The surface the binder covers on the target, an antibiotic acetyltransferase from Bacillota, is mostly greasy. The target's L2, I4, C8, I10, V14, F16 and M17 lie in strands, with L18 and L20 in a neighbouring loop. Polar and charged points interrupt it: N6, D12 and K13 in loops, and D120 in a helix.

Target: MLKIGNFCSIADKVTFMLGLDHPTNLISTYPFKNYFFNGISAISKGDIVLDDDVWIGYNVTILSGVHIGQGAIVAAGAVVTKDVPPYAIIGGVPDKIIKYRFSPNVIEQLLQLDYSQLTDKLIHDHKNELSMQIDHMSPQEIENLFSWFPKKKVDHHSVNRNR

The starting binder meets this surface with two strands. In the first, R2 and K4 pair backbone to backbone with the target's F7, C8 and I10, while R2 also forms a salt bridge with D120. In the second, T11, T13 and V15 pair with the stretch from K13 to G19, and F14 and F16 rest on greasy side chains. Between the strands, a loop places P6 and Y7 near A11 and D12.

Starting binder, the first reference: MRVKFPYRDGTLTFVFAGGIVAEISFEFRDGRVRMTLVVVDLASGRSEPERRVVSSDPSEALEIMLEEMEEAVEELRR

Co-folded model of the target and the binder:
Amino acid sequence: MLKIGNFCSIADKVTFMLGLDHPTNLISTYPFKNYFFNGISAISKGDIVLDDDVWIGYNVTILSGVHIGQGAIVAAGAVVTKDVPPYAIIGGVPDKIIKYRFSPNVIEQLLQLDYSQLTDKLIHDHKNELSMQIDHMSPQEIENLFSWFPKKKVDHHSVNRNR
Amino acid sequence: MRVKFPYRDGTLTFVFAGGIVAEISFEFRDGRVRMTLVVVDLASGRSEPERRVVSSDPSEALEIMLEEMEEAVEELRR
């Protein structure tokens, strides 16, 4: 099935392939079960999952079992054949990572954000911060400017909110 | 979930195992989105009745349509 996170943008003509794979490790990929054995040869590699803050471009095809990480961007026309790391920009057929939106340290910080708790009031109250370019900020600068942004739960690292 | 569709109109296509295809089309008009779900089993030619939702909240509309799609696919597989 398809699961879509919060604050995703999905362009026109996007196709979600939730089945129709054939096993590649049999002697033939022909669907003998369908036509000769009264069965179904097609398989699904599982759900498609879009995490929060994902942007899917025009005319993208996403194969079954693909997980698209938080903050990723899929360029128009891409065919997504494998999982997409968080904050990666990918494109092409088959997909390749073009680049990452931010440095690894910034990405690690942004992964703590919990978009599911981002309310309309928080958005309106913090429009200035939400409009800032952050690609050159340190994790500490991001933490200072976005302390108001809800964070994901920390299991055994209930490590403080200093100040 | 909160989802944005950058175009005023569009379609999303879903292809399921066994040759079942679903299409969700959407159209924005008068501050509302109309979504229409069509689900067809291409092998048999069977289809489910068309399903629709009209909402001022595109995210709510999509959630409803995805749930309706899952139900329709299950019905076609019976």

Everything below about structure or binding is computed; none of it has been measured.

### Mutant 1: P6W

The swap P6W falls in the loop after the binder's first strand. The change seems to hurt, and the predicted loss is large, so the reference stays as it is. In the reference, P6 sits against the target's A11. With W6, the model no longer places the binder reliably, so there are no new contacts to read. One possible reason is size: tryptophan is far bulkier than proline, and the space beside A11 may not take it.

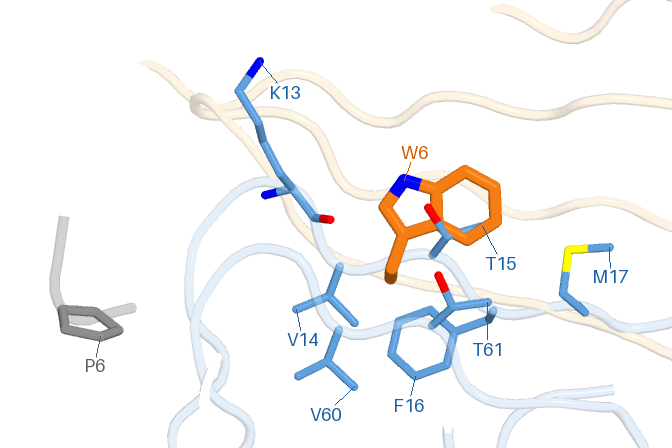
P6W laid onto the earlier design's pose, with the old side chain in gray, the new one in orange and the target's K13, V14, T15, F16, M17, V60 and T61 in blue. Only one of the repeated predictions is pictured each time, with dashes for its possible hydrogen bonds; some don't hold up in repeat predictions, and the text doesn't count them.

### Mutant 2: G19L

The swap G19L is in the binder's third strand. As a result of G19L, predicted affinity toward the target is neither gained nor lost to any clear degree, and the reference is kept. G19 only grazes the target's L20, whereas L19 rests firmly against it. Greasy against greasy is a sound match, but this added contact is probably too peripheral to matter much.

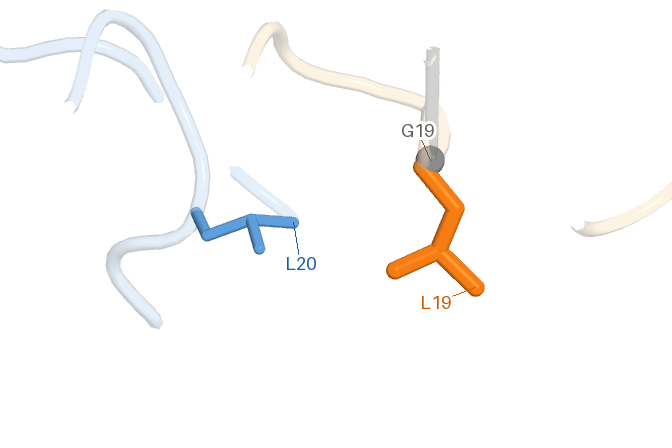
G19L beside the target's L20.

### Mutant 3: M69W

The swap M69W is on the binder's helix. Against the running best, M69W is predicted to leave a poorer binder, and the reference does not change. M69 has no lasting contact with the target, while W69 reaches L2 and L18. On paper that is a gain of greasy contact, so the contacts do not explain the loss. A new contact is not always a better interface.

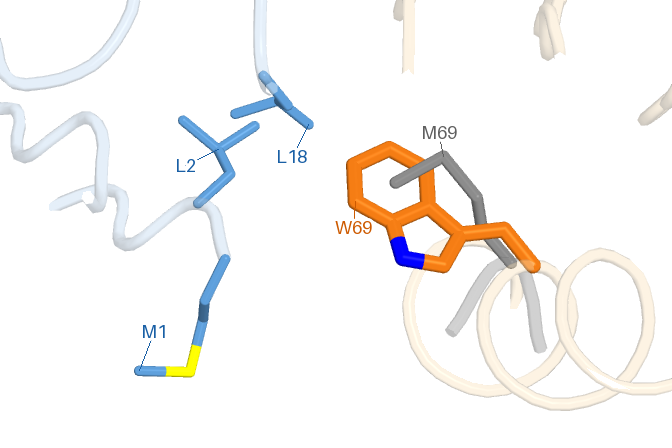
M69W near the target's M1, L2 and L18.

### Mutant 4: L12H and E70I

This mutant pairs L12H, in the second strand, with E70I, on the helix. The two changes together seem to hurt, by the model's estimate, and the reference carries on unchanged. L12 lightly brushes the target's I10, A11, V14 and F16; H12 instead leans on D12 and V14. E70 and I70 both sit against M1. Elsewhere, the binder's Y7 loses A11 and D12. A polar histidine may suit this greasy patch less well than leucine, but the pair cannot be separated.

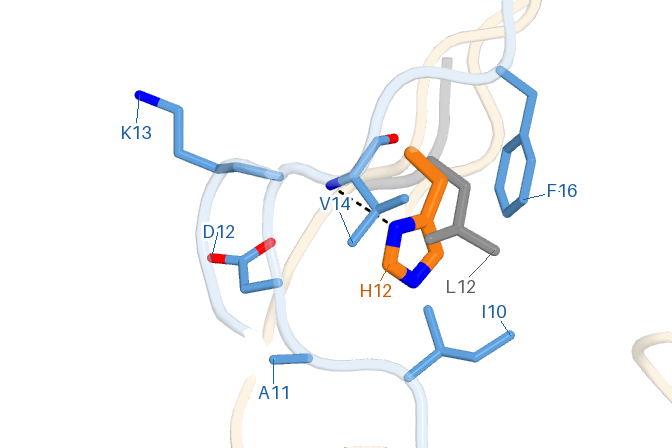
L12H among the target's I10, A11, D12, K13, V14 and F16.

### Mutant 5: M1R and F16V

Here M1R, at the start of the chain, comes with F16V, at the end of the second strand. As a result of the pair, predicted affinity toward the target is lost, and heavily, so the reference holds. M1 rests on the target's I4 and its backbone hydrogen-bonds to N6; R1 does little more than graze N6. F16 touches M1 and L18 of the target, and V16 keeps only L18. R2 also loses a backbone pairing with C8, and Y7 loses A11 and D12, though V3 gains I4. A charged arginine is a poor stand-in for methionine beside I4, which may be part of the cause, but the blame cannot be divided.

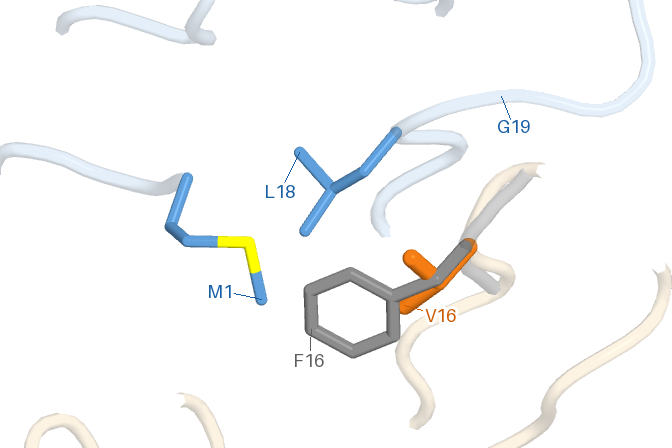
F16V beside the target's M1, L18 and G19.

### Mutant 6: V3Y

The swap V3Y is in the first strand. Against the running best, V3Y is predicted to leave a poorer binder, and the reference remains. V3 sits on the target's I10; Y3 turns to I4 and F7 instead. Around it, M1 loses I4, R2 loses its pairing with C8 and K4 loses its pairing with I10, while R2's backbone gains a hydrogen bond to N6. The larger side chain probably disturbs the strand pairing on either side of it.

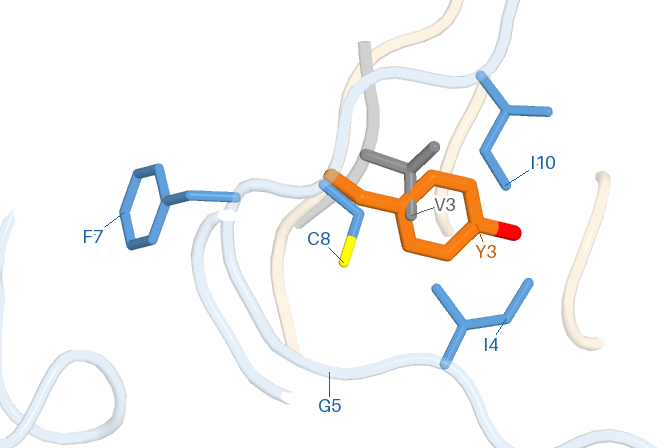
V3Y with the target's I4, G5, F7, C8 and I10.

### Mutant 7: G10W

The swap G10W is near the start of the second strand. The change seems to hurt, according to the prediction, and the reference is retained. G10 hardly meets the target's D12, while W10 covers both I10 and D12, and L12 gains F16. In exchange, P6 loses A11, and Y7 loses A11 and D12. The bulky ring seems to win its own contacts at the expense of the neighbouring loop's.

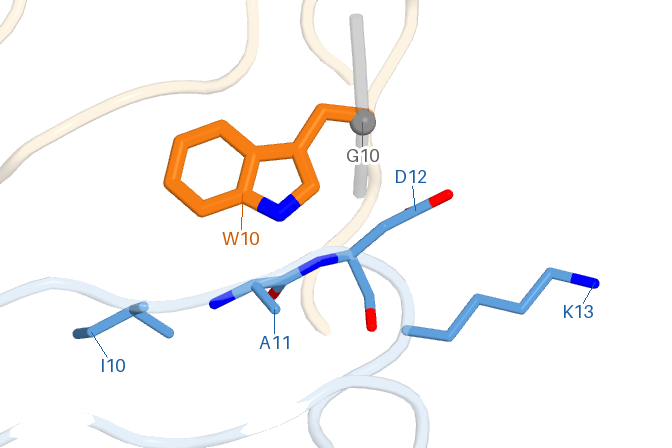
G10W near the target's I10, A11, D12 and K13.

### Mutant 8: V3A and Y7F

This mutant joins V3A, in the first strand, to Y7F, in the loop. As a result of the two swaps, predicted affinity toward the target is lost, and the reference stands. V3 rests on the target's I10; A3 has only faint contact with I4, G5, F7 and C8. Y7 touches A11, D12 and Y58; F7 of the binder holds none of them steadily. Alanine offers less greasy surface, and phenylalanine lacks tyrosine's polar hydroxyl. Either could contribute, and the pair does not say which matters more.

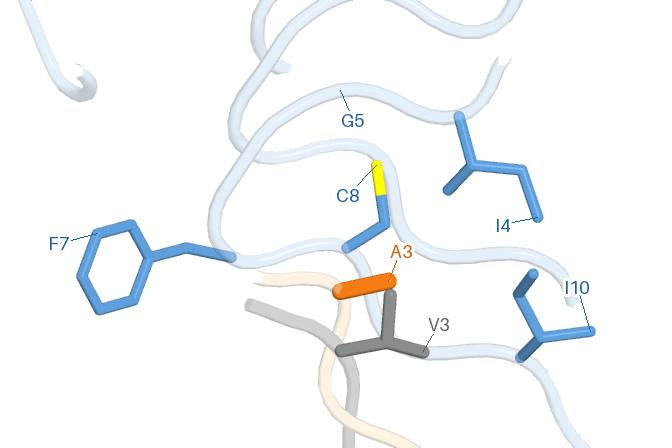
V3A with the target's I4, G5, F7, C8 and I10.

### Mutant 9: D9I and A17V

Two swaps arrive together: D9I, in the second strand, and A17V, in the loop that follows it. Against the running best, they are predicted to leave the binder about as good as before, and the reference is not replaced. Both D9 and I9 merely skim the target's D12. A17 brushes L18, G19 and L20, while V17 settles on A42, I43 and S44. The binder's F5 gains I10 and its Y7 loses Y58. These gains and losses may roughly cancel.

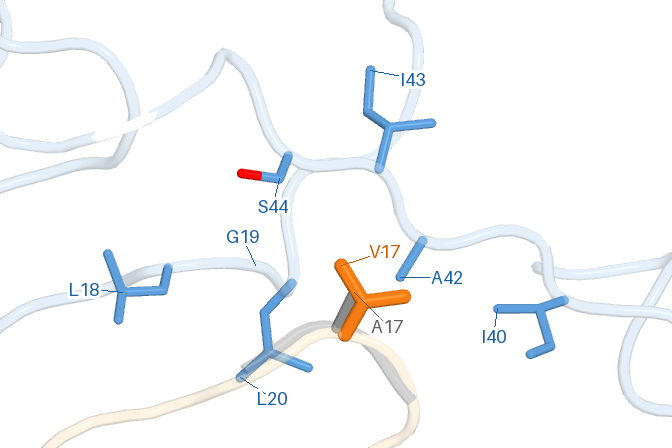
A17V near the target's L18, G19, L20, I40, A42, I43 and S44.

### Mutant 10: V15D and M69F

V15D, in the middle of the interface on the second strand, is combined with M69F on the helix. Together the changes seem to hurt, with a large predicted loss, and the reference is untouched. V15 pairs by backbone with the target's F16, L18 and G19, and its side chain sits on M17 and L20. M69 has no steady contact. In the mutant, the model cannot settle on a trustworthy placement for either new residue. A negative charge facing M17 and L20 is a likely cause, though M69F was not tested alone.

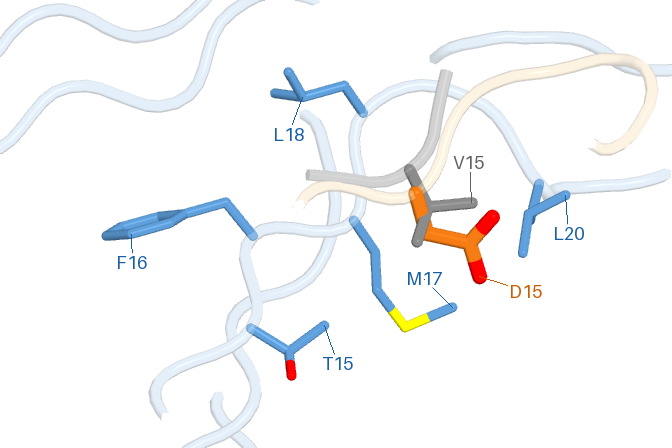
V15D facing the target's T15, F16, M17, L18 and L20.

### Mutant 11: F14Y

The swap F14Y is also in the second strand. As a result of F14Y, predicted affinity toward the target is lost by a wide margin, and the reference stays. The contacts do not explain it: F14 and Y14 both rest on the target's L2, F16 and L18. The swap does little more than add a hydroxyl, so a polar group in greasy surroundings is a plausible cause, and no more than that.

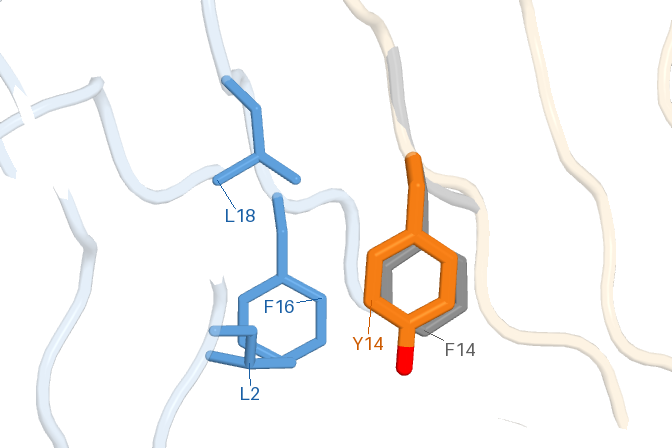
F14Y against the target's L2, F16 and L18.

### Mutant 12: V3W and V15Y

This mutant carries V3W in the first strand and V15Y in the second. Against the running best, the pair is predicted to leave a much poorer binder, so the reference persists. W3 keeps V3's contact with the target's I10. Y15 keeps V15's backbone pairing and its hold on M17 and L20, and adds T15. Yet K4 loses its pairing with I10, and Y7 loses Y58. Two large aromatic rings may crowd the strands, but the result belongs to both together.

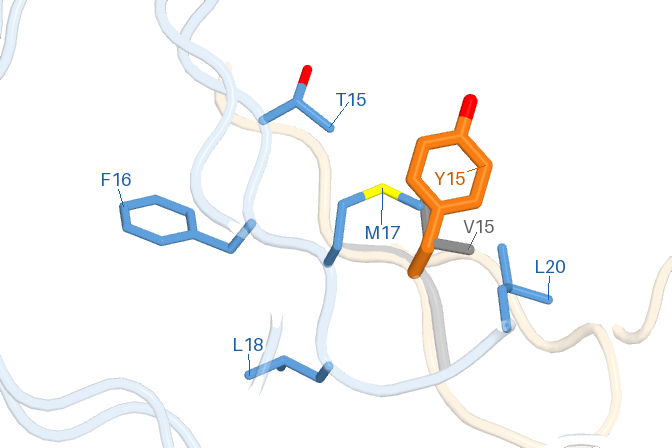
V15Y beside the target's T15, F16, M17, L18 and L20.

### Mutant 13: V15I

The swap V15I tries another side chain at the same place in the second strand. The change seems to do nothing much, as far as the model can tell, and the reference goes on as before. I15 keeps the backbone pairing with the target's F16, L18 and G19, still sits on M17 and L20, and adds T15. Isoleucine is greasy like valine and only slightly larger, which fits so small an effect.

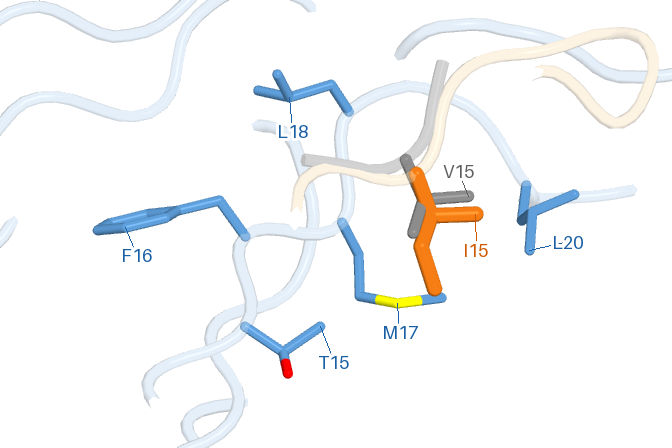
V15I with the target's T15, F16, M17, L18 and L20.

### Mutant 14: P6L and D9A

P6L, in the loop, comes with D9A, in the second strand. As a result of the pair, predicted affinity toward the target is gained, and this mutant becomes the reference. P6 touches only the target's A11. L6 reaches S9, I10, A11 and W55, and its backbone pairs with that of I10. D9 and A9 both make only slight contact with D12. Leucine's greasy side chain suits I10 and W55, so P6L looks the likelier source, but D9A cannot be ruled out.

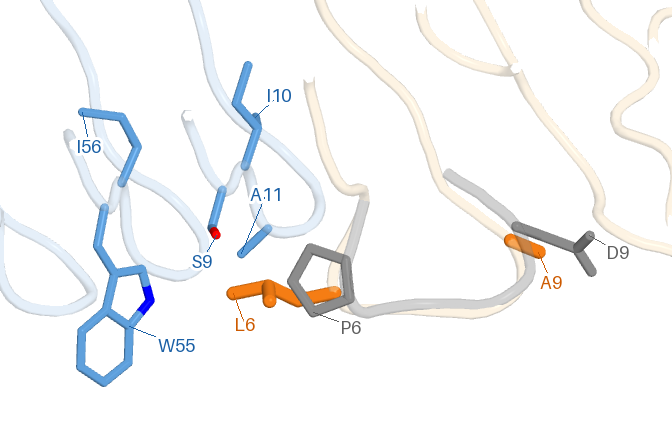
P6L and D9A with the target's S9, I10, A11, W55 and I56.

### Mutant 15: F16Y

The swap F16Y, at the end of the second strand, is made on the new reference. Against that running best, F16Y is predicted to leave a better binder, and it is carried forward. F16 meets the target's M1 and L18, while Y16 keeps L18 alone. K4 of the binder gains S9. These contacts only partly account for the result; tyrosine keeps the aromatic ring, and its hydroxyl seems to be tolerated here.

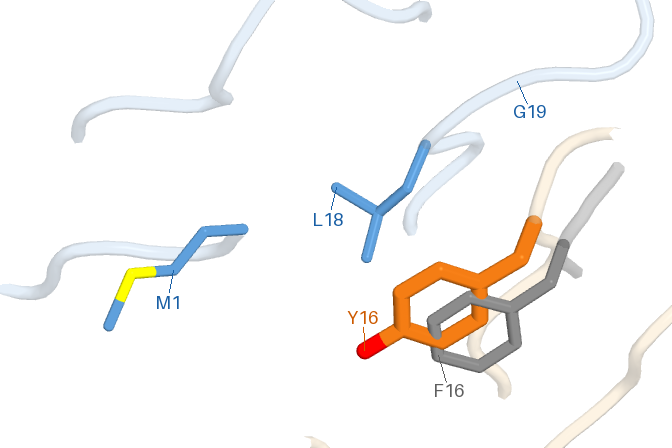
F16Y near the target's M1, L18 and G19.

### Mutant 16: F26W

The swap F26W is in the third strand. The change seems to help, by the same kind of prediction, and it too is carried forward. F26 has no steady contact with the target, whereas W26 sits against A11 and D12. L12 also gains F16. Tryptophan's larger surface probably lets this position take part in the interface.

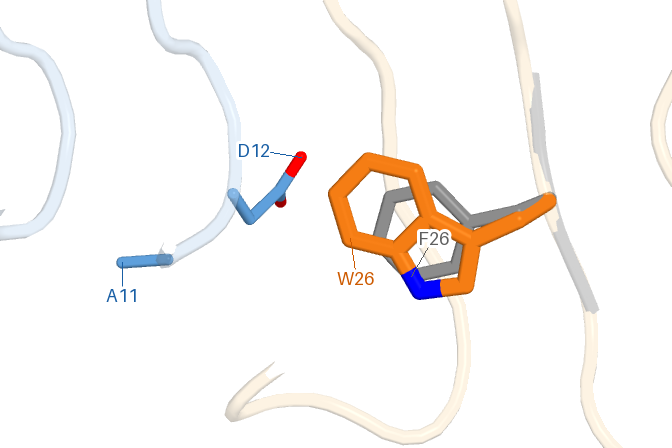
F26W beside the target's A11 and D12.

### The design that results

The last reference is the overall best. It carries P6L, D9A, F16Y and F26W, and is predicted to bind far better than the starting design, with a confidently modelled interface.

Final binder: MRVKFLYRAGTLTFVYAGGIVAEISWEFRDGRVRMTLVVVDLASGRSEPERRVVSSDPSEALEIMLEEMEEAVEELRR

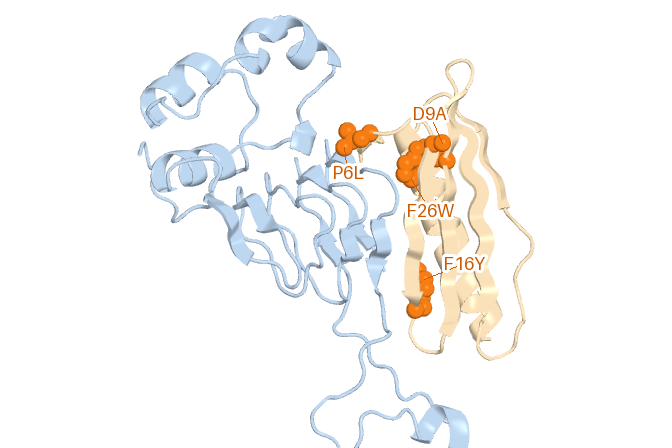
The whole final complex, with the target in pale blue, the binder in pale orange and the side chains that differ from the start as orange spheres.

### What this target wants from a binder

The predictions favor two well-paired strands with greasy side chains between them. At position 15, a medium-sized aliphatic works: valine and isoleucine are about equal, while aspartate and tyrosine each appeared in much poorer pairs. Position 14 wants phenylalanine, not tyrosine, against L2, F16 and L18. Position 16 accepts tyrosine over L18, so a hydroxyl that seems harmful at one position can be welcome two residues along.

At position 3, keep valine: tyrosine did worse alone, and alanine and tryptophan did worse in company. Position 6 favors leucine over proline, with some doubt because D9A came along, and tryptophan there is best avoided. Tryptophan does suit position 26, where it covers A11 and D12, but not positions 10 or 69. Keeping M1 on I4, R2 by D120 and Y7 near A11, D12 and Y58 also looks prudent, though no swap tested any of these alone.

Above all, the predictions favor gaining contacts without disturbing the strands and loop already in place.